The target is the UPF0127 protein PYRAB11210 from Pyrococcus abyssi.

Target sequence: MGVIINESKSVKWEGKVEIADNFIKRAFGFMLRNPGHALIFILPFETRFNATIHGFFMLKSIDVIFLDSEKTVVDVTTLRPWRIYVPKKAAKYVIEGPVGLRKVLKVEVGDKVEWIT

Starting binder sequence: QDVFDLTEDELIDKLFELFEKSLKMLEKELEKARKGKPNREKIVNIFNAAFFFNVVGEKIANESKDKEISKKFEEHKKRYLKLKKEYEEFMKQ

Structure prediction before any mutation:
């Protein structure tokens, strides 16, 4: 059980938080899974290419928050199954979770986000 | 059941299963297109998945010490390359 905190707005989301910190976990993501929890990608390089996300074999849409290396939000989207999304800016961290996550966290570009697993 | 309860080998097996599934889906949609029922958006989306799995599979095979993983990847890659050629012909139309 964990928490995601939007420090800029003093709001939080509570639930299971998983870390995808290796290549195989990042490649698999939410494929064939019910996105009832948050999945945080730690990317090896801060680029738009490495932060590009896909919905292949996803069961449901997800909310996605892109963070730079200082954990500042650089982009936010909702990804539908079978779609690809390239973030507007390079990211070091990507937070994926159930639709509604971005609303609970009130995230906007420029916000600072932290998490506890 | 969460994917991260699976071992690395089990996750790799699942990724190859999805690679194979994406290739079967692409073949089916290309066949429908040849029979006059093309769905271009779906074909592009499925091809993008097959392309993704080929990239992921190649990296797994290159870094693996298990010759069976490399052999499995090469089998899927052969089918992928055949279907990629058919996909490219479809996209010219």
């Amino acid at each position: 059980m964990g928490v995601i905190i939007n420090e800029s707005k003093s709001v939080k989301w509570e639930g299971k938080v998983e870390i995808a910190d290796n290549f195989i976990k990042r490649a698999f993501g939410f494929m064939l899974r019910n996105p009832g929890h948050a999945l945080i990608f730690i990317l090896p390089f801060e680029t738009r290419f490495n932060a590009t996300i896909h919905g292949f074999f996803m069961l449901k849409s997800i909310d996605v928050i892109f963070l730079d290396s200082e954990k500042t939000v650089v982009d936010v989207t909702t990804l539908r199954p079978w779609r690809i999304y390239v973030p507007k800016k390079a990211a070091k961290y990507v937070i994926e979770g159930p639709v509604g996550l971005r609303k609970v966290l009130k995230v906007e570009v420029g916000d600072k986000v932290e998490w506890i697993t | 059941q969460d994917v991260f309860d699976l071992t690395e080998d089990e996750l790799i097996d699942k990724l190859f299963e999805l690679f194979e599934k994406s290739l079967k889906m692409l073949e089916k949609e290309l066949e429908k297109a040849r029979k006059g029922k093309p769905n271009r958006e779906k074909i592009v989306n499925i091809f993008n998945a097959a392309f993704f799995f080929n990239v992921v599979g190649e990296k797994i095979a290159n870094e693996s010490k298990d010759k069976e993983i490399s052999k499995k990847f090469e089998e899927h890659k052969k089918r992928y390359l055949k279907l990629k050629k058919e996909y490219e012909e479809f996209m010219k139309q």

Every structure and outcome here is a computed prediction, not a laboratory measurement.

What happens on changing the binder's valine 3 to tryptophan and lysine 59 to tyrosine?

Result: Predicted binding stays about the same, so the starting design remains the incumbent, the best so far. In the binder's opening loop, Val3 touches target Phe28 and Arg33, and the larger tryptophan also reaches Phe30, Met31 and Leu32. In the second helix, Tyr59 rests on target Phe23 as lysine did. Binder Asp2 loses its salt bridges to target Lys16 and Arg33, which may offset the added packing.

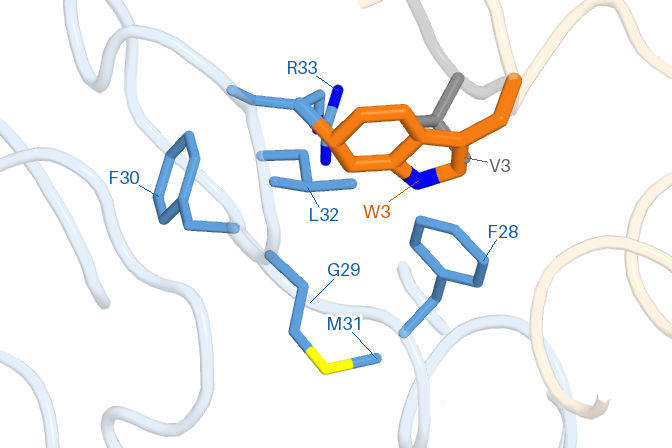
Valine 3 to tryptophan beside target Phe28 through Arg33, with the old side chain gray, the new one orange and target residues blue. In every panel, a dashed line is a polar contact in that particular model; the description keeps to bonds found in a majority of the models.

How does the binder fare with phenylalanine 52 to tyrosine and valine 56 to isoleucine?

Result: The prediction hardly moves, and neither change is kept. Both sit in the second helix. Tyr52 still lies against target His54 and Phe56, and its hydroxyl adds hydrogen bonds to His54 and the Ala27 backbone. Ile56 covers target Phe23 and Ala27, like valine. The new bonds may only repay the cost of taking the hydroxyl out of water.

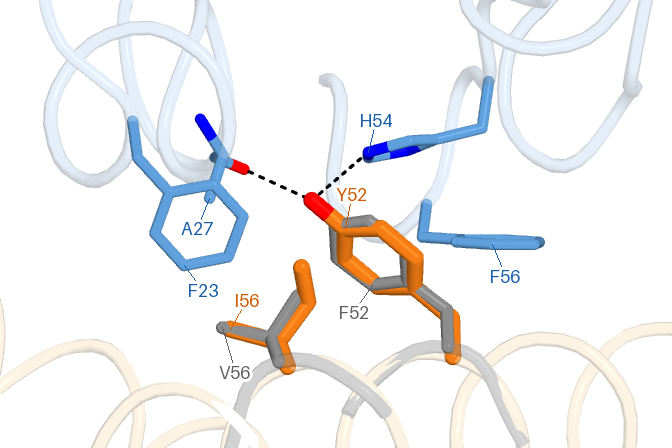
Phenylalanine 52 to tyrosine and valine 56 to isoleucine, with target Phe23, Ala27, His54 and Phe56.

What about asparagine 45 to alanine with lysine 59 to arginine?

Result: This variant is a slightly better predicted binder and becomes the incumbent. Position 45, in the second helix, only grazes target Phe56 and Trp82 with either side chain. Arg59 keeps lysine's contact with target Phe23 but brings its positive charge near target Arg26. These contacts do not explain the gain, though alanine's preference for helices could contribute.

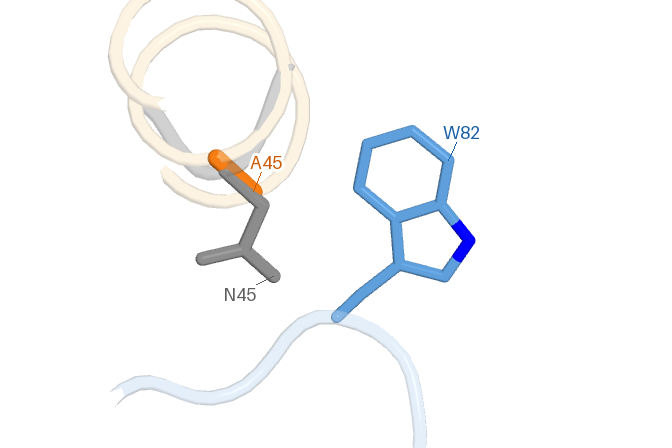
Asparagine 45 to alanine, near target Trp82.

What comes of changing valine 3 to proline and leucine 11 to glutamine?

Result: The pair is expected to help, and both changes carry forward. In the incumbent, Val3 merely brushes target Arg33, whereas proline settles against both Phe28 and Arg33. In the first helix, Gln11 retains leucine's contacts with target Ile24 and Phe28. Proline restricts the backbone and may steady the loop against the target, but its effect cannot be separated from glutamine's.

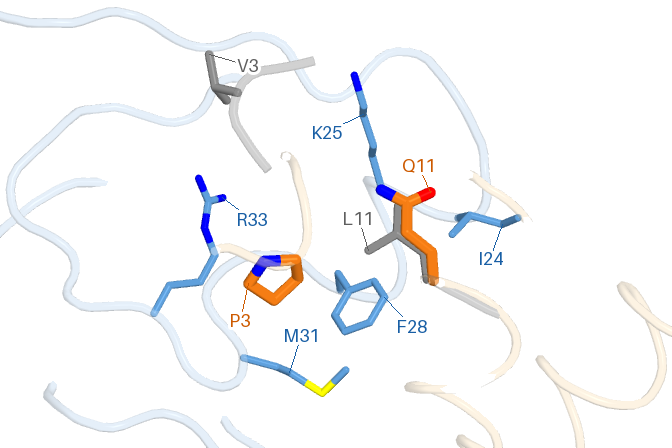
Valine 3 to proline and leucine 11 to glutamine near target Ile24, Phe28 and Arg33, with the old binder overlaid on the new pose.

What is the effect of glutamate 41 to aspartate with phenylalanine 52 to glutamine?

Result: The variant is a far poorer predicted binder and is dropped. In the second helix, Glu41 forms a salt bridge with target Arg83 that the shorter aspartate does not maintain. Binder Phe52 fits against target Ala27, His54 and Phe56, while glutamine scarcely reaches the latter two. Losing an aromatic ring there is plausibly costly, although either change could contribute.

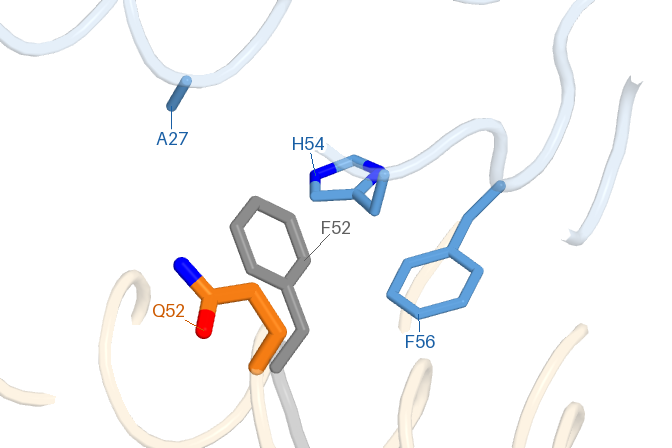
Phenylalanine 52 to glutamine, with target Ala27, His54 and Phe56.

How does the design respond to phenylalanine 4 to glutamate and arginine 59 to lysine?

Result: These changes are expected to hurt greatly, so the incumbent stands. The loop's Phe4 spans target Glu18, Ala20, Lys25, Arg33 and Leu39. Glutamate keeps only Arg33 among these, making a backbone hydrogen bond there and bonding to the backbone of target Asn34. Binder Pro3 also leaves target Phe28 and Arg33. Lys59 still touches target Phe23, as in earlier designs, so the disturbed loop is the likelier cause.

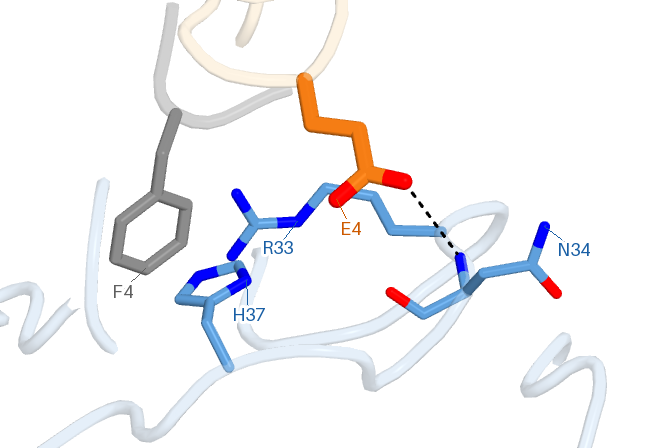
Phenylalanine 4 to glutamate near target Arg33, Asn34 and His37, with the old binder overlaid on the new pose.

What follows from glutamine 11 to leucine and lysine 14 to leucine?

Result: Predicted binding is essentially level, and the variant is set aside. Leu11 meets target Ile24 and Phe28 just as glutamine does. One turn along the first helix, Leu14 keeps lysine's contact with target Phe28 and adds Leu32. The extra nonpolar contact brings no clear benefit in this pairing.

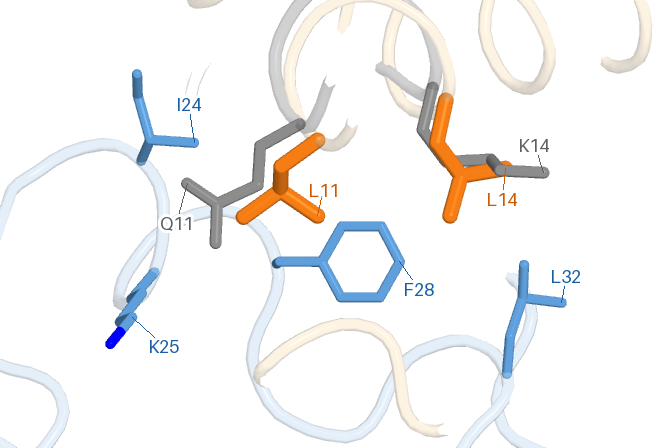
Glutamine 11 to leucine and lysine 14 to leucine, with target Ile24, Lys25, Phe28 and Leu32.

And glutamine 11 to arginine, again with lysine 14 to leucine?

Result: This is a poorer predicted binder and is not kept. Arg11 retains target Ile24 and Phe28 and adds Lys25 and a salt bridge to Glu18, but lies near the target's positive Arg33. Binder Asp2 and Pro3 lose their hold on that arginine, and Leu14 touches only target Phe28. Only position 11 differs from the previous variant, which implicates arginine, perhaps because its charge or bulk unsettles the loop.

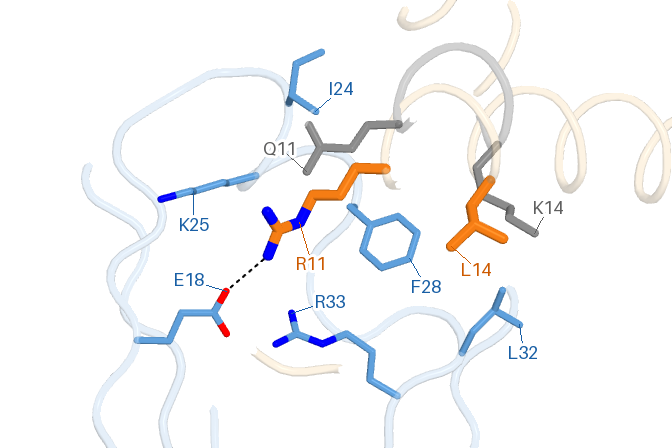
Glutamine 11 to arginine and lysine 14 to leucine, with target Glu18, Ile24, Phe28 and Arg33.

What happens with proline 3 to isoleucine and valine 56 to isoleucine?

Result: The pair is expected to make little difference, and the incumbent stays. Ile3 keeps proline's contact with target Phe28 but not Arg33, while Ile56 meets the same target Phe23 and Ala27 as valine. Proline therefore seems replaceable at position 3, at least alongside Ile56.

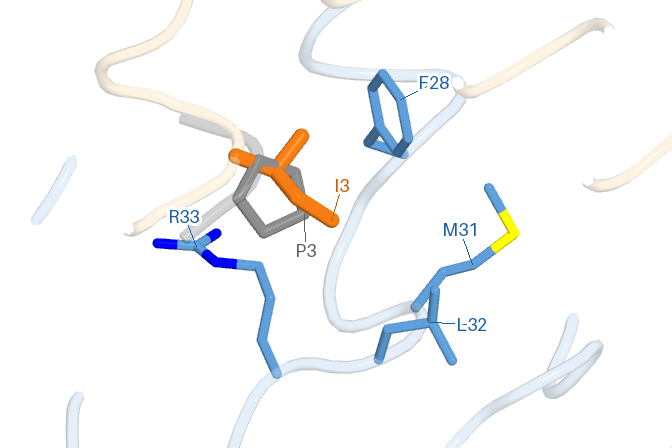
Proline 3 to isoleucine, with target Phe28, Met31, Leu32 and Arg33.

How do glutamate 8 to glycine and glutamine 11 to methionine play out?

Result: Together they are expected to hurt, and both are discarded. In the first helix, Glu8 leans on target Ile24, which glycine hardly reaches. Met11 keeps target Ile24 but trades Phe28 for Lys25, and binder Pro3 comes away from target Phe28 and Arg33. Glycine may cost both packing and helix stability, though methionine could share the blame.

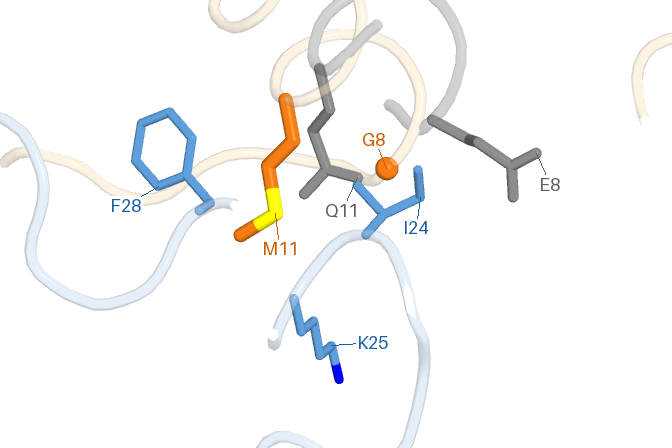
Glutamine 11 to methionine and glutamate 8 to glycine, with target Ile24, Lys25 and Phe28.

What about lysine 14 to leucine paired with isoleucine 46 to arginine?

Result: The combination is expected to help slightly and becomes the incumbent. Leu14 extends from target Phe28 to Leu32, a nonpolar patch that should suit leucine. In the second helix, Arg46 lies against target Trp82, which isoleucine only skimmed, and arginine often pairs well with aromatic rings. Neither change is tested alone, so the credit belongs to the pair.

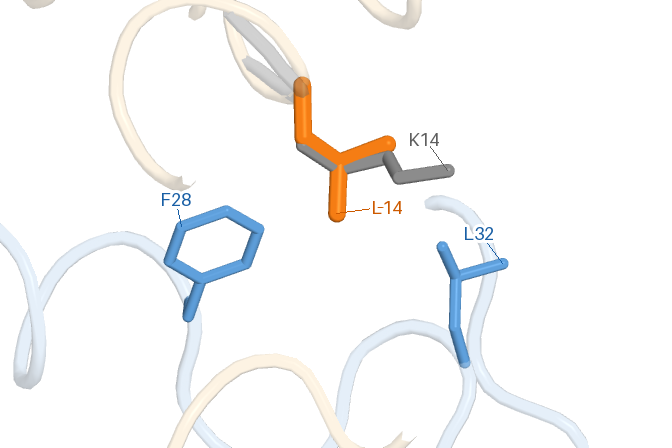
Lysine 14 to leucine, with target Phe28 and Leu32.

Where do proline 3 to valine and glutamate 8 to aspartate lead?

Result: They give a poorer predicted binder, leaving the incumbent in place. Val3 touches target Phe28 and Arg33 as proline does, but Asp8 loses glutamate's contact with target Ile24. Binder Leu18 also parts from target Met31. As with glycine, a side chain too short at position 8 could explain the decline, although a looser loop might matter too.

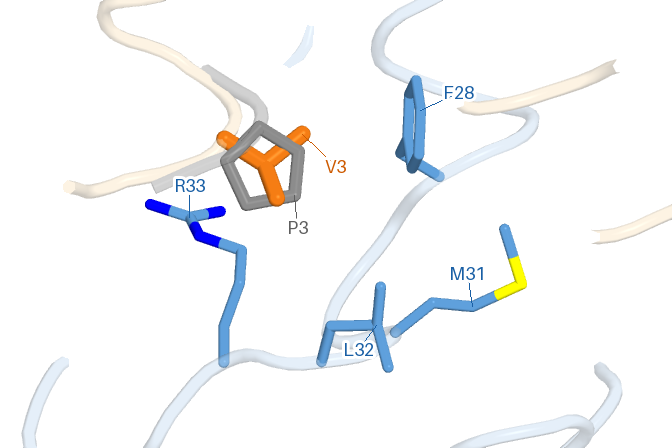
Proline 3 to valine, with target Phe28, Met31, Leu32 and Arg33.

How does the binder fare with leucine 18 to tyrosine and arginine 46 to phenylalanine?

Result: It is a comparable predicted binder, and the changes are not adopted. In the first helix, Tyr18 meets the same target Met31, Leu32 and Phe57 as leucine. Phe46 takes arginine's place on target Trp82. Meanwhile binder Lys21 loses target Phe57 and binder Ala49 loses target Trp82, so the rings may mostly redistribute the packing.

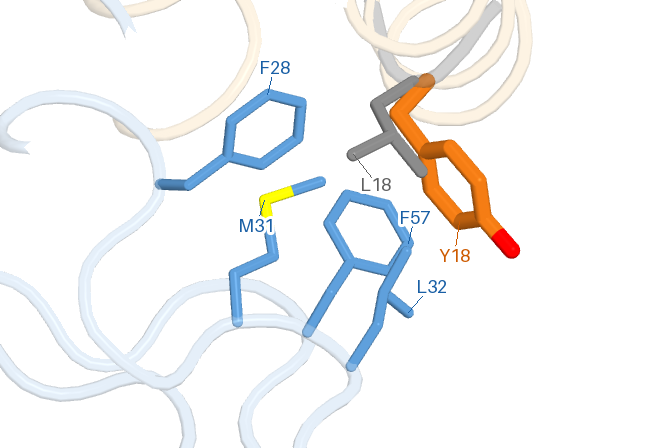
Leucine 18 to tyrosine, with target Phe28, Met31, Leu32 and Phe57.

What comes of arginine 46 to aspartate and arginine 59 to isoleucine?

Result: Expected binding is much the same, so the incumbent holds. Asp46 gives up target Trp82. Ile59 stays on target Phe23 without placing a positive charge near Arg26, and binder Ile60 joins it there. A loss and a gain may cancel, or both positions may simply be tolerant.

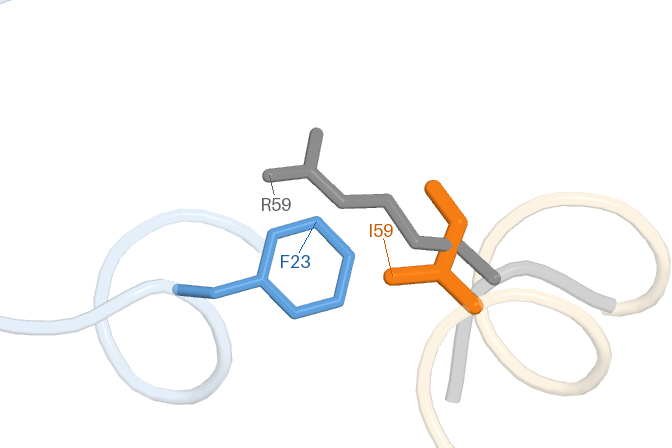
Arginine 59 to isoleucine, beside target Phe23.

What is the effect of glutamine 11 to valine with asparagine 48 to leucine?

Result: This variant is a much poorer predicted binder and is rejected. Val11 keeps target Ile24 and Phe28, while position 48, in the second helix, switches from target Phe56 to Ile84. The loop shifts too: binder Asp2 loses its salt bridge to target Arg33, and Pro3 moves from target Phe28 and Arg33 to Lys16. Either disturbance could matter, and the contacts do not single out one change.

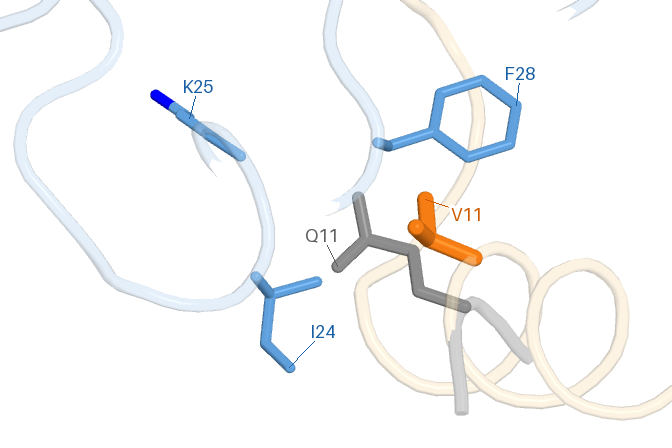
Glutamine 11 to valine, with target Ile24, Lys25 and Phe28.

How does the design respond to arginine 46 to leucine and phenylalanine 52 to tyrosine?

Result: The changes are expected to be roughly neutral and are not retained. Leu46 maintains the contact with target Trp82, though binder Ala49 loses it. Tyr52 preserves phenylalanine's packing and again hydrogen bonds to target His54 and the Ala27 backbone, once more without an evident advantage.

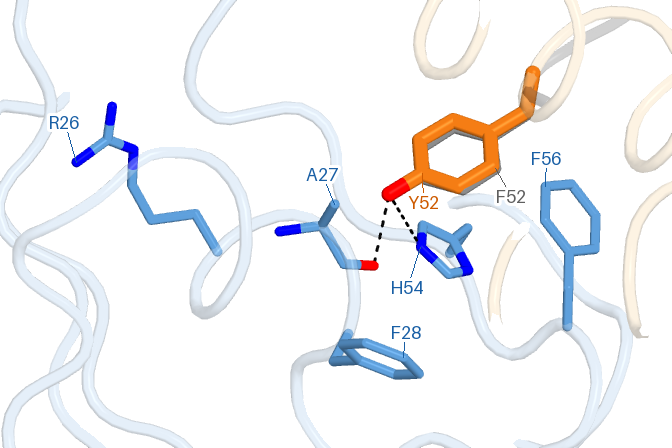
Phenylalanine 52 to tyrosine, with target Ala27, His54 and Phe56.

What happens with leucine 6 to methionine and lysine 21 to threonine?

Result: Predicted binding is about unchanged, and the incumbent remains. Position 6, in the loop, makes no lasting target contact with either side chain. In the first helix, Thr21 touches target Phe57 as lysine does, suggesting that this contact needs neither length nor charge.

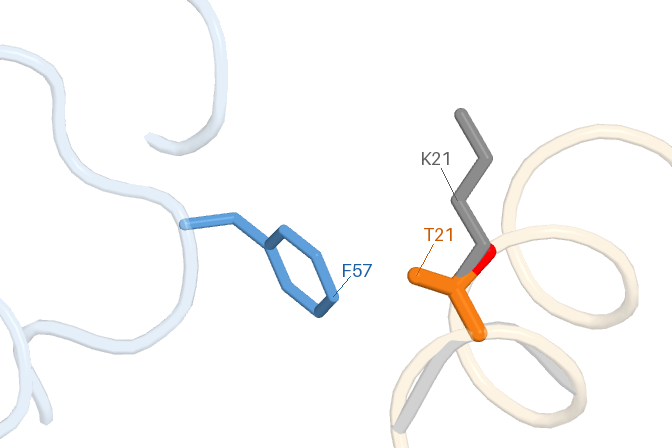
Lysine 21 to threonine, beside target Phe57.

The best design overall has this sequence: QDPFDLTEDEQIDLLFELFEKSLKMLEKELEKARKGKPNREKIVARFNAAFFFNVVGERIANESKDKEISKKFEEHKKRYLKLKKEYEEFMKQ

It carries valine 3 to proline, leucine 11 to glutamine, lysine 14 to leucine, asparagine 45 to alanine, isoleucine 46 to arginine and lysine 59 to arginine. It is a far better predicted binder than the start, with a confidently modelled interface.

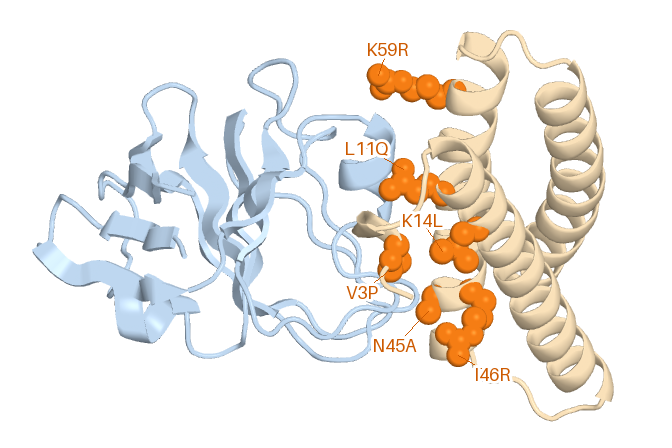
The whole final complex, with the target pale blue, the binder pale orange and side chains that differ from the start as orange spheres.

What does this target want from a binder?

The predictions favor broad, mostly nonpolar coverage. In the binder's loop, they favor Phe4 on the surface around target Ala20 and Leu39, with proline or another nonpolar residue at position 3 near target Phe28. In the first helix, they favor glutamate's reach at position 8 toward target Ile24, glutamine or leucine at 11, and Leu14 and Leu18 across target Phe28, Met31, Leu32 and Phe57. In the second, they favor an aromatic ring at 52 against target Ala27, His54 and Phe56, and valine or isoleucine at 56 against target Phe23. Binder Glu41 and Asn48 are best retained, while positions 6, 21, 46 and 59 appear more permissive.

Since the changes come in pairs, the cautions are inferences. The predictions disfavor trading the binder's rings at 4 or 52 for polar, nonaromatic side chains, shortening position 8, placing arginine at 11, and combining Val11 with Leu48. Binder Pro3 leaving target Phe28 and Arg33 is a recurring warning sign, and extra bulk or hydrogen bonds do not reliably improve predicted binding.